# Shaping a nanobody against a VRR-NUC domain

An aspartate stands out on one helix of this target, a negative charge beside a stretch of leucine, valine and isoleucine. The protein is a VRR-NUC domain-containing protein from Alteromonadales, and the binder is a nanobody. All structures here are modelled, and every change in binding is a prediction rather than a measurement.

Target sequence: MASQLEDQHQIALIDWSHRQKLPTSPTVKKGAFVSDYLFHIPNGGKRGKLEAVRFKRMGVKAGVSDLFLPVPLHSFSGLWVELKAPFIDSKDKNYPSKDQREWLDKMSVAGFAVAVCYGWLEAKDIICNYLVGKA

Starting nanobody: QVQLVESGGGLVQAGGSLRLSCAASGSIYRILEMGWYRQAPGKQRELVAAIDEEGNTNYADSVKGRFTISRDNAKNTVYLQMNSLKPGDTAVYYCNLQGFYLGRKKTYWGQGTQVTVSS

Predicted structure:
Amino acid sequence: MASQLEDQHQIALIDWSHRQKLPTSPTVKKGAFVSDYLFHIPNGGKRGKLEAVRFKRMGVKAGVSDLFLPVPLHSFSGLWVELKAPFIDSKDKNYPSKDQREWLDKMSVAGFAVAVCYGWLEAKDIICNYLVGKA
Amino acid sequence: QVQLVESGGGLVQAGGSLRLSCAASGSIYRILEMGWYRQAPGKQRELVAAIDEEGNTNYADSVKGRFTISRDNAKNTVYLQMNSLKPGDTAVYYCNLQGFYLGRKKTYWGQGTQVTVSS
Repeated sequence: MASQLEDQHQIALIDWSHRQKLPTSPTVKKGAFVSDYLFHIPNGGKRGKLEAVRFKRMGVKAGVSDLFLPVPLHSFSGLWVELKAPFIDSKDKNYPSKDQREWLDKMSVAGFAVAVCYGWLEAKDIICNYLVGKA
Repeated sequence: QVQLVESGGGLVQAGGSLRLSCAASGSIYRILEMGWYRQAPGKQRELVAAIDEEGNTNYADSVKGRFTISRDNAKNTVYLQMNSLKPGDTAVYYCNLQGFYLGRKKTYWGQGTQVTVSS
């Protein structure tokens, strides 16, 4: 149930990204949309033992964020976003896991912008702030 | 943006207790330190108590043994338990947060909550 809600919000964010233009930049095609670059890293899902070992040997890493925007802006090399379902009561908040926090810490040190967002509207606002340089 | 929502202030008799709360909202990925500062009329703002992400605490000498700071990482909330309150504790108490927003270190302040200790 909670993962279904998270998926719905991720879909809504991706739908929005088709309508949001990127700023003019030497690193992106003129007139490009956020959706031309924003993509999902499918690092989750149920796996059998053999499949999990194979994926790890192929370079799957625990904690990698759900979304990456590989567009350098404002002295950042890109933006990593961990998307969580929104919550009403704080006890229902789905905090990032230890692995997810460690990934974001590494990405921040490496020069990326990073964020944890609850719901697609918060993620939209974060991406928009990234685009305009409100960091 | 990150917002700090303070609660728990008010009027209390000397010797009484109050518990302040401050919840951080918004898209902050990592909170390095949260704490409380206070400012009485005509005085400079001063540290009361702070707690870092490892749980290390720092208290002003004037409140040691009477105030206890604690942090609920699950709720991004800091609490200040104020016991044995004195008239000299009367001030506006401000929540403070240092953390990372979009990978940059930022400092945020609450709007303040009044604590008044009557004799």

Residues are numbered sequentially along each chain, with no antibody scheme. The nanobody's CDR1 lies by that aspartate, D105, while CDR3 reaches from the target's F76 to its C-terminal A135. Each step alters the template, the best design so far. Substitutions always refer to the binder.

## 1. What do phenylalanines do at 29 and 102?

Y29F/L102F sends computed binding sharply down. In CDR1, Y29 rests on target L104 and V114 and hydrogen-bonds to D105. In CDR3, L102 lies against target A113, I126, N129 and A135. The variant has no reliable pose. Losing the tyrosine hydroxyl may matter, but the pair cannot be separated.

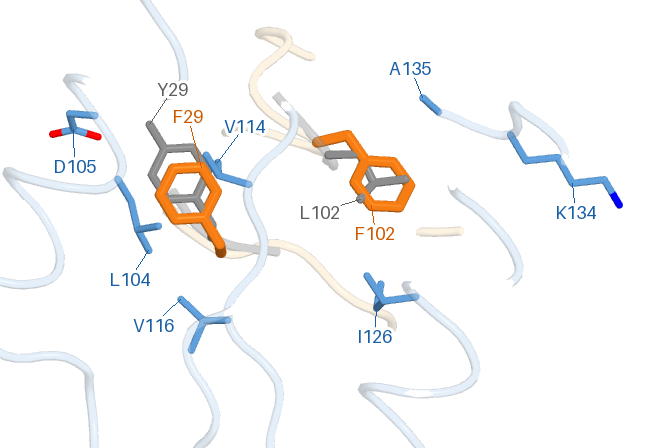
Y29F/L102F near target D105, V114 and I126, with old side chains gray, new ones orange and target residues blue. Here and below, any dashes link polar atoms that lie close in one sampled model; a bond that most other predictions lack is treated as absent in the text.

## 2. How does phenylalanine at 102 pair with lysine at 104?

Computed binding goes down with L102F/R104K. The template's R104, in CDR3, packs against target F76 and hydrogen-bonds to the backbone of H74. Lysine keeps the charge but lacks the flat guanidinium group, which may suit an aromatic neighbor. With no dependable pose, that remains a guess.

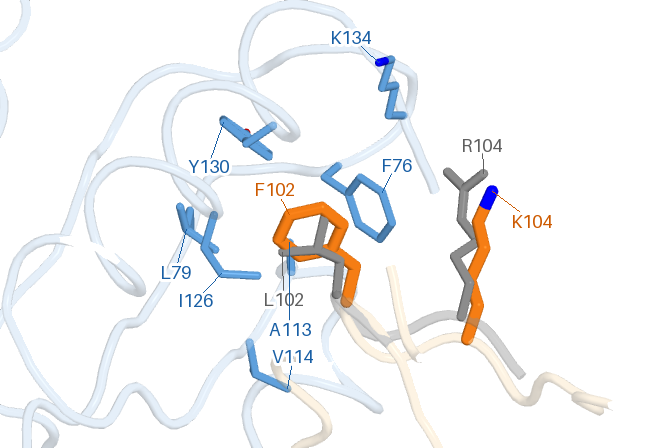
L102F/R104K beside target F76, A113 and I126.

## 3. What happens when two arginines are replaced?

R30Q/R104H brings a large fall in computed binding. Glutamine cannot make the salt bridge that CDR1's R30 forms with target D105, and histidine has less reach than R104 toward target H74 and F76. Either loss could contribute, and the model cannot place the variant confidently.

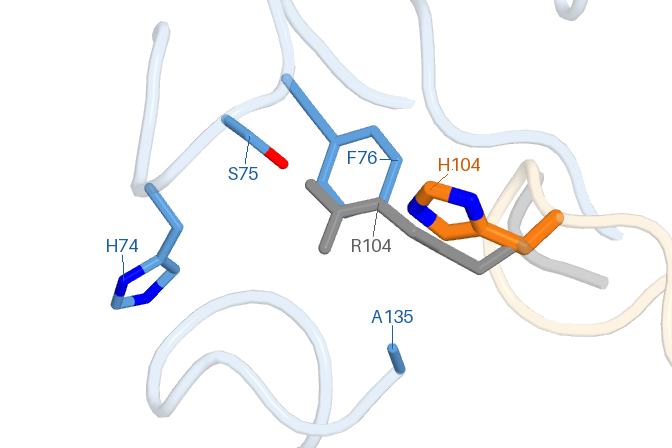
R104H near target H74, S75 and F76.

## 4. What does arginine do at 27?

With S27R alone, computed binding drops steeply. S27 in CDR1 hydrogen-bonds to target E122 and sits against I126. Arginine might seem a natural partner for glutamate, yet no convincing pose emerges. The long side chain probably lacks room beside this helix.

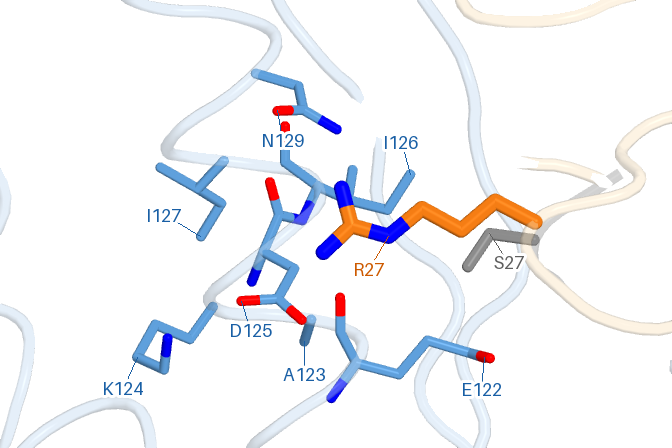
S27R laid onto the earlier pose, near target E122, D125 and I126.

## 5. What about glycine at 27 and arginine at 103?

S27G/G103R takes computed binding far down. One substitution removes the serine's bond to target E122. The other puts a bulky, charged group in CDR3 where G103 only grazes target F76, S108 and V114. Crowding is plausible, though the pose is too uncertain to show it.

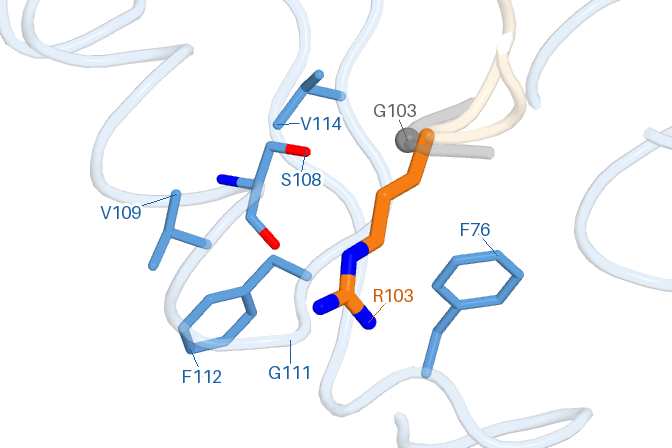
G103R among target F76, S108 and V114.

## 6. How much does the side chain at 102 matter?

L102G lowers computed binding. Glycine removes the leucine that covers target A113 and I126, and it makes the loop more flexible. The variant finds no clear pose, which suggests that this largely nonpolar patch needs filling.

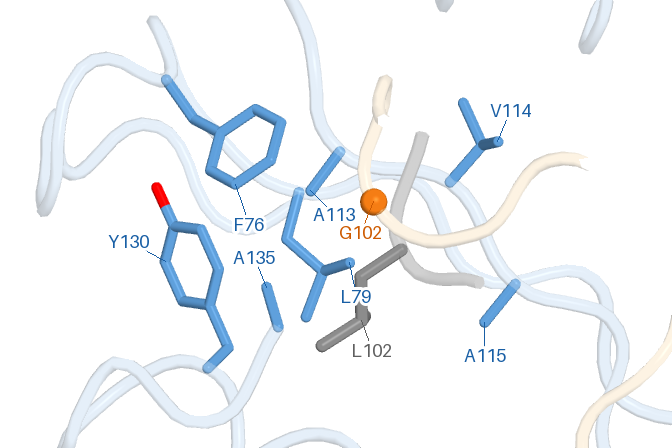
L102G laid onto the earlier pose, near target F76, L79 and A113.

## 7. How do leucine and tyrosine fare at 103 and 104?

Computed binding falls a long way with G103L/R104Y, and the placement becomes unreliable. Leucine adds bulk near target S108, while tyrosine replaces the arginine lying against target F76. An aromatic ring could in principle pack there, but this pair gives no sign of it.

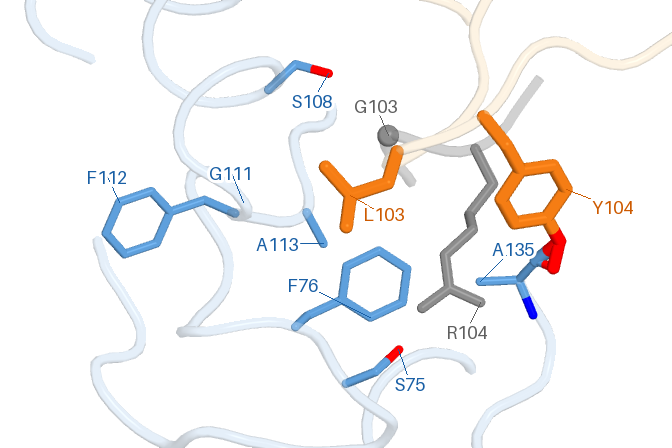
G103L/R104Y near target S75, F76 and S108.

## 8. How do glycine at 27 and phenylalanine at 102 combine?

S27G/L102F raises computed binding and becomes the template. G27 gives up the hydrogen bond to target E122 and only brushes the helix. F102 keeps leucine's partners and adds target F76, L79 and Y130, plus a backbone-to-backbone hydrogen bond with V114. The larger ring appears to fill the hydrophobic patch more completely.

Elsewhere, the binder's G103 gains a backbone hydrogen bond to target S108, and its R104 loses the bond to H74. Framework residue A74 shifts its packing from target Y95 to S90 and K93.

Both substitutions appeared earlier in losing pairs. That casts suspicion on their former partners, Y29F, R104K and G103R, but neither earns the credit alone here.

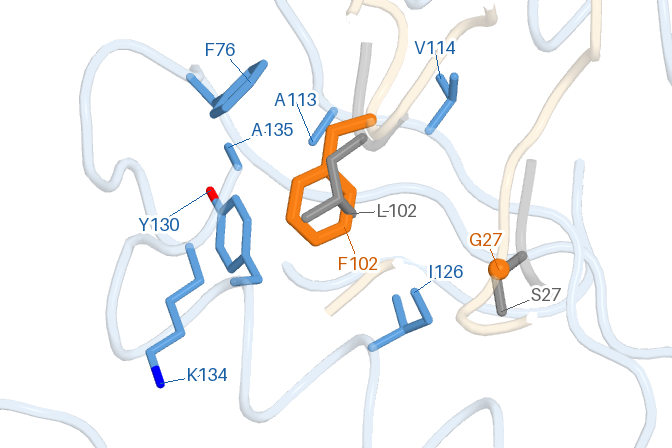
S27G/L102F, with target F76, V114, I126 and Y130.

## 9. What do glutamine at 101 and glutamate at 104 do?

Y101Q/R104E pushes computed binding far below the template's. The binder's Y101 hydrogen-bonds to target N129 and packs on A135, while R104 now bonds to the side chain and backbone of target S75 and rests on F76. The variant loses a ring and swaps a hydrogen-bond donor for an acceptor of opposite charge. Both could hurt, and no trustworthy pose remains.

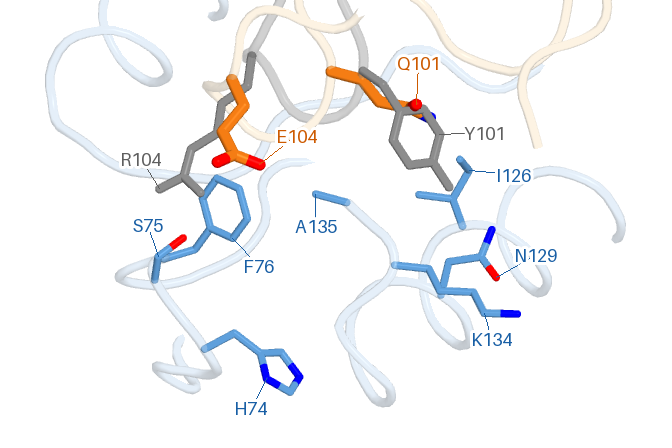
Y101Q/R104E near target S75, F76, N129 and A135.

## 10. What about asparagines at 32 and 52?

Computed binding goes up with L32N/D52N, and both substitutions are carried forward. Neither position, in CDR1 and CDR2 respectively, touches the target consistently before or after, and F102 actually loses its packing on target A135. The contacts do not explain the gain.

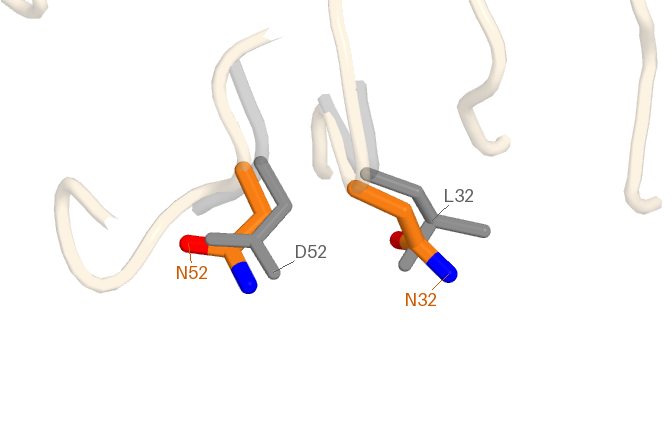
L32N/D52N, with no target residue close enough to draw.

## 11. What does glutamine do at 100?

F100Q lifts computed binding and joins the template. This CDR3 position has no stable target contact as either residue. However, the binder's Y29 gains packing on target A115 and V116 while losing a hydrogen bond to the backbone of target R101. Removing the ring may let the loops settle differently.

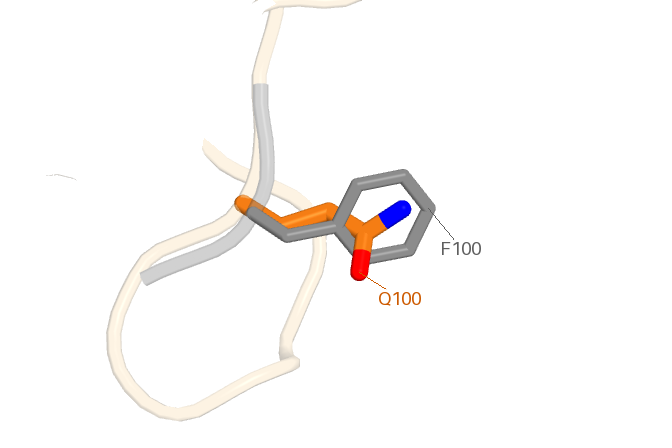
F100Q, with no target residue near enough to show.

## 12. How do valine at 29 and aspartate at 103 fare?

Y29V/G103D cuts computed binding heavily and leaves no firm pose. Valine can neither match the tyrosine's spread over target L104 and V114 to V116 nor replace its side-chain bonding to D105. Aspartate adds bulk and charge where G103's backbone meets target S108. The two effects cannot be told apart.

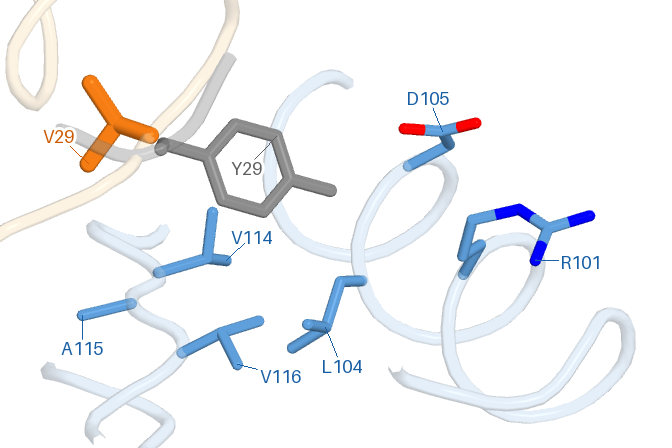
Y29V near target L104, D105, V114 and V116.

## 13. What changes with histidine at 101?

Y101H produces a large drop in computed binding. Histidine still packs on target A135 but loses tyrosine's contact with I126 and its hydrogen bond to N129. Meanwhile the binder's F102 regains A135, and Y29 slips off target A115. Tyrosine's longer ring and hydroxyl seem needed to span this site, which also fits the glutamine result in step 9.

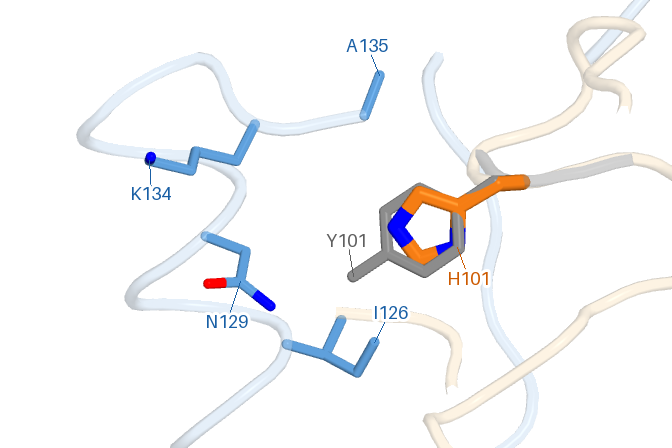
Y101H beside target I126, N129 and A135.

## 14. What about histidine at 30 and tyrosine at 104?

Under R30H/R104Y, computed binding sinks sharply and the pose is unresolved. R30 by now has only a glancing contact with target D105, whereas R104 still engages target S75 and F76. That makes R104Y the likelier cause, although it is never tested alone.

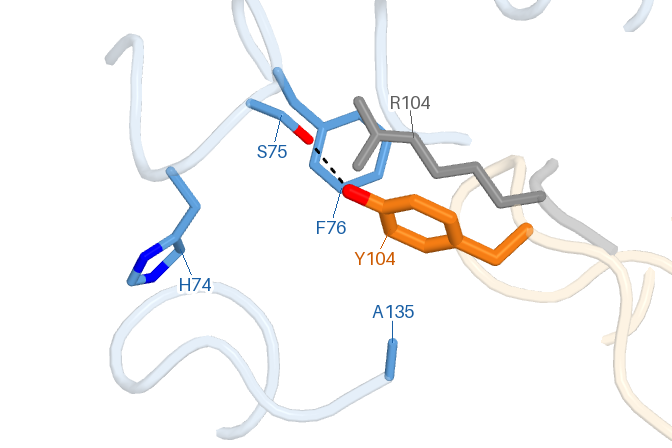
R104Y near target H74, S75 and F76.

## 15. What do leucine at 26 and arginine at 102 do?

G26L/F102R sends computed binding a long way down, with no credible pose. Leucine adds bulk where CDR1's G26 skims target E122 and I126. Arginine brings a charge to the ring's position among target F76, L79 and Y130, where burying it would probably be costly.

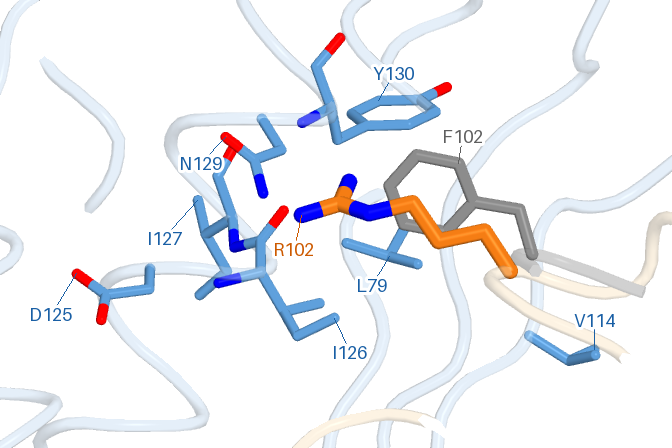
F102R laid onto the earlier pose, near target L79, V114, I126 and Y130.

## What does this target want from a binder?

The best design comes from step 11 and carries S27G/L32N/D52N/F100Q/L102F. Its computed binding is far above the starting nanobody's, and its modelled interface is moderately confident.

Final nanobody: QVQLVESGGGLVQAGGSLRLSCAASGGIYRINEMGWYRQAPGKQRELVAAINEEGNTNYADSVKGRFTISRDNAKNTVYLQMNSLKPGDTAVYYCNLQGQYFGRKKTYWGQGTQVTVSS

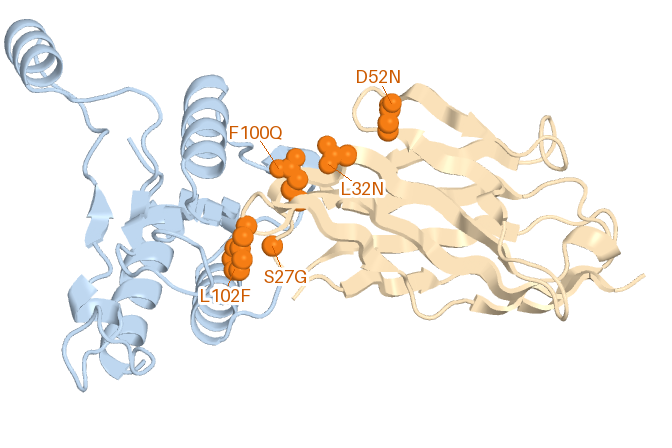
The final complex, with the target pale blue, the binder pale orange and the side chains that differ from the start as orange spheres.

The predictions favor a large hydrophobic side chain at binder position 102, with phenylalanine, alongside G27, covering target F76, L79, A113, I126 and Y130. They favor tyrosines that both pack and hydrogen-bond: Y29 at target L104, V114 and D105, and Y101 at target I126, N129 and A135. Binder G103 brings its backbone to target S108, R104 engages target S75 and F76, and framework A74 meets target S90, K93 and Y95.

The predictions argue against arginine at 27, glycine at 102 and histidine at 101. Every variant replacing the binder's Y29, R30, G103 or R104 also loses ground, as does the one with a charge at 102, though that evidence comes only from pairs. Outside the contact surface, the predictions favor neutral polar side chains at 100 and, as a pair, at 32 and 52.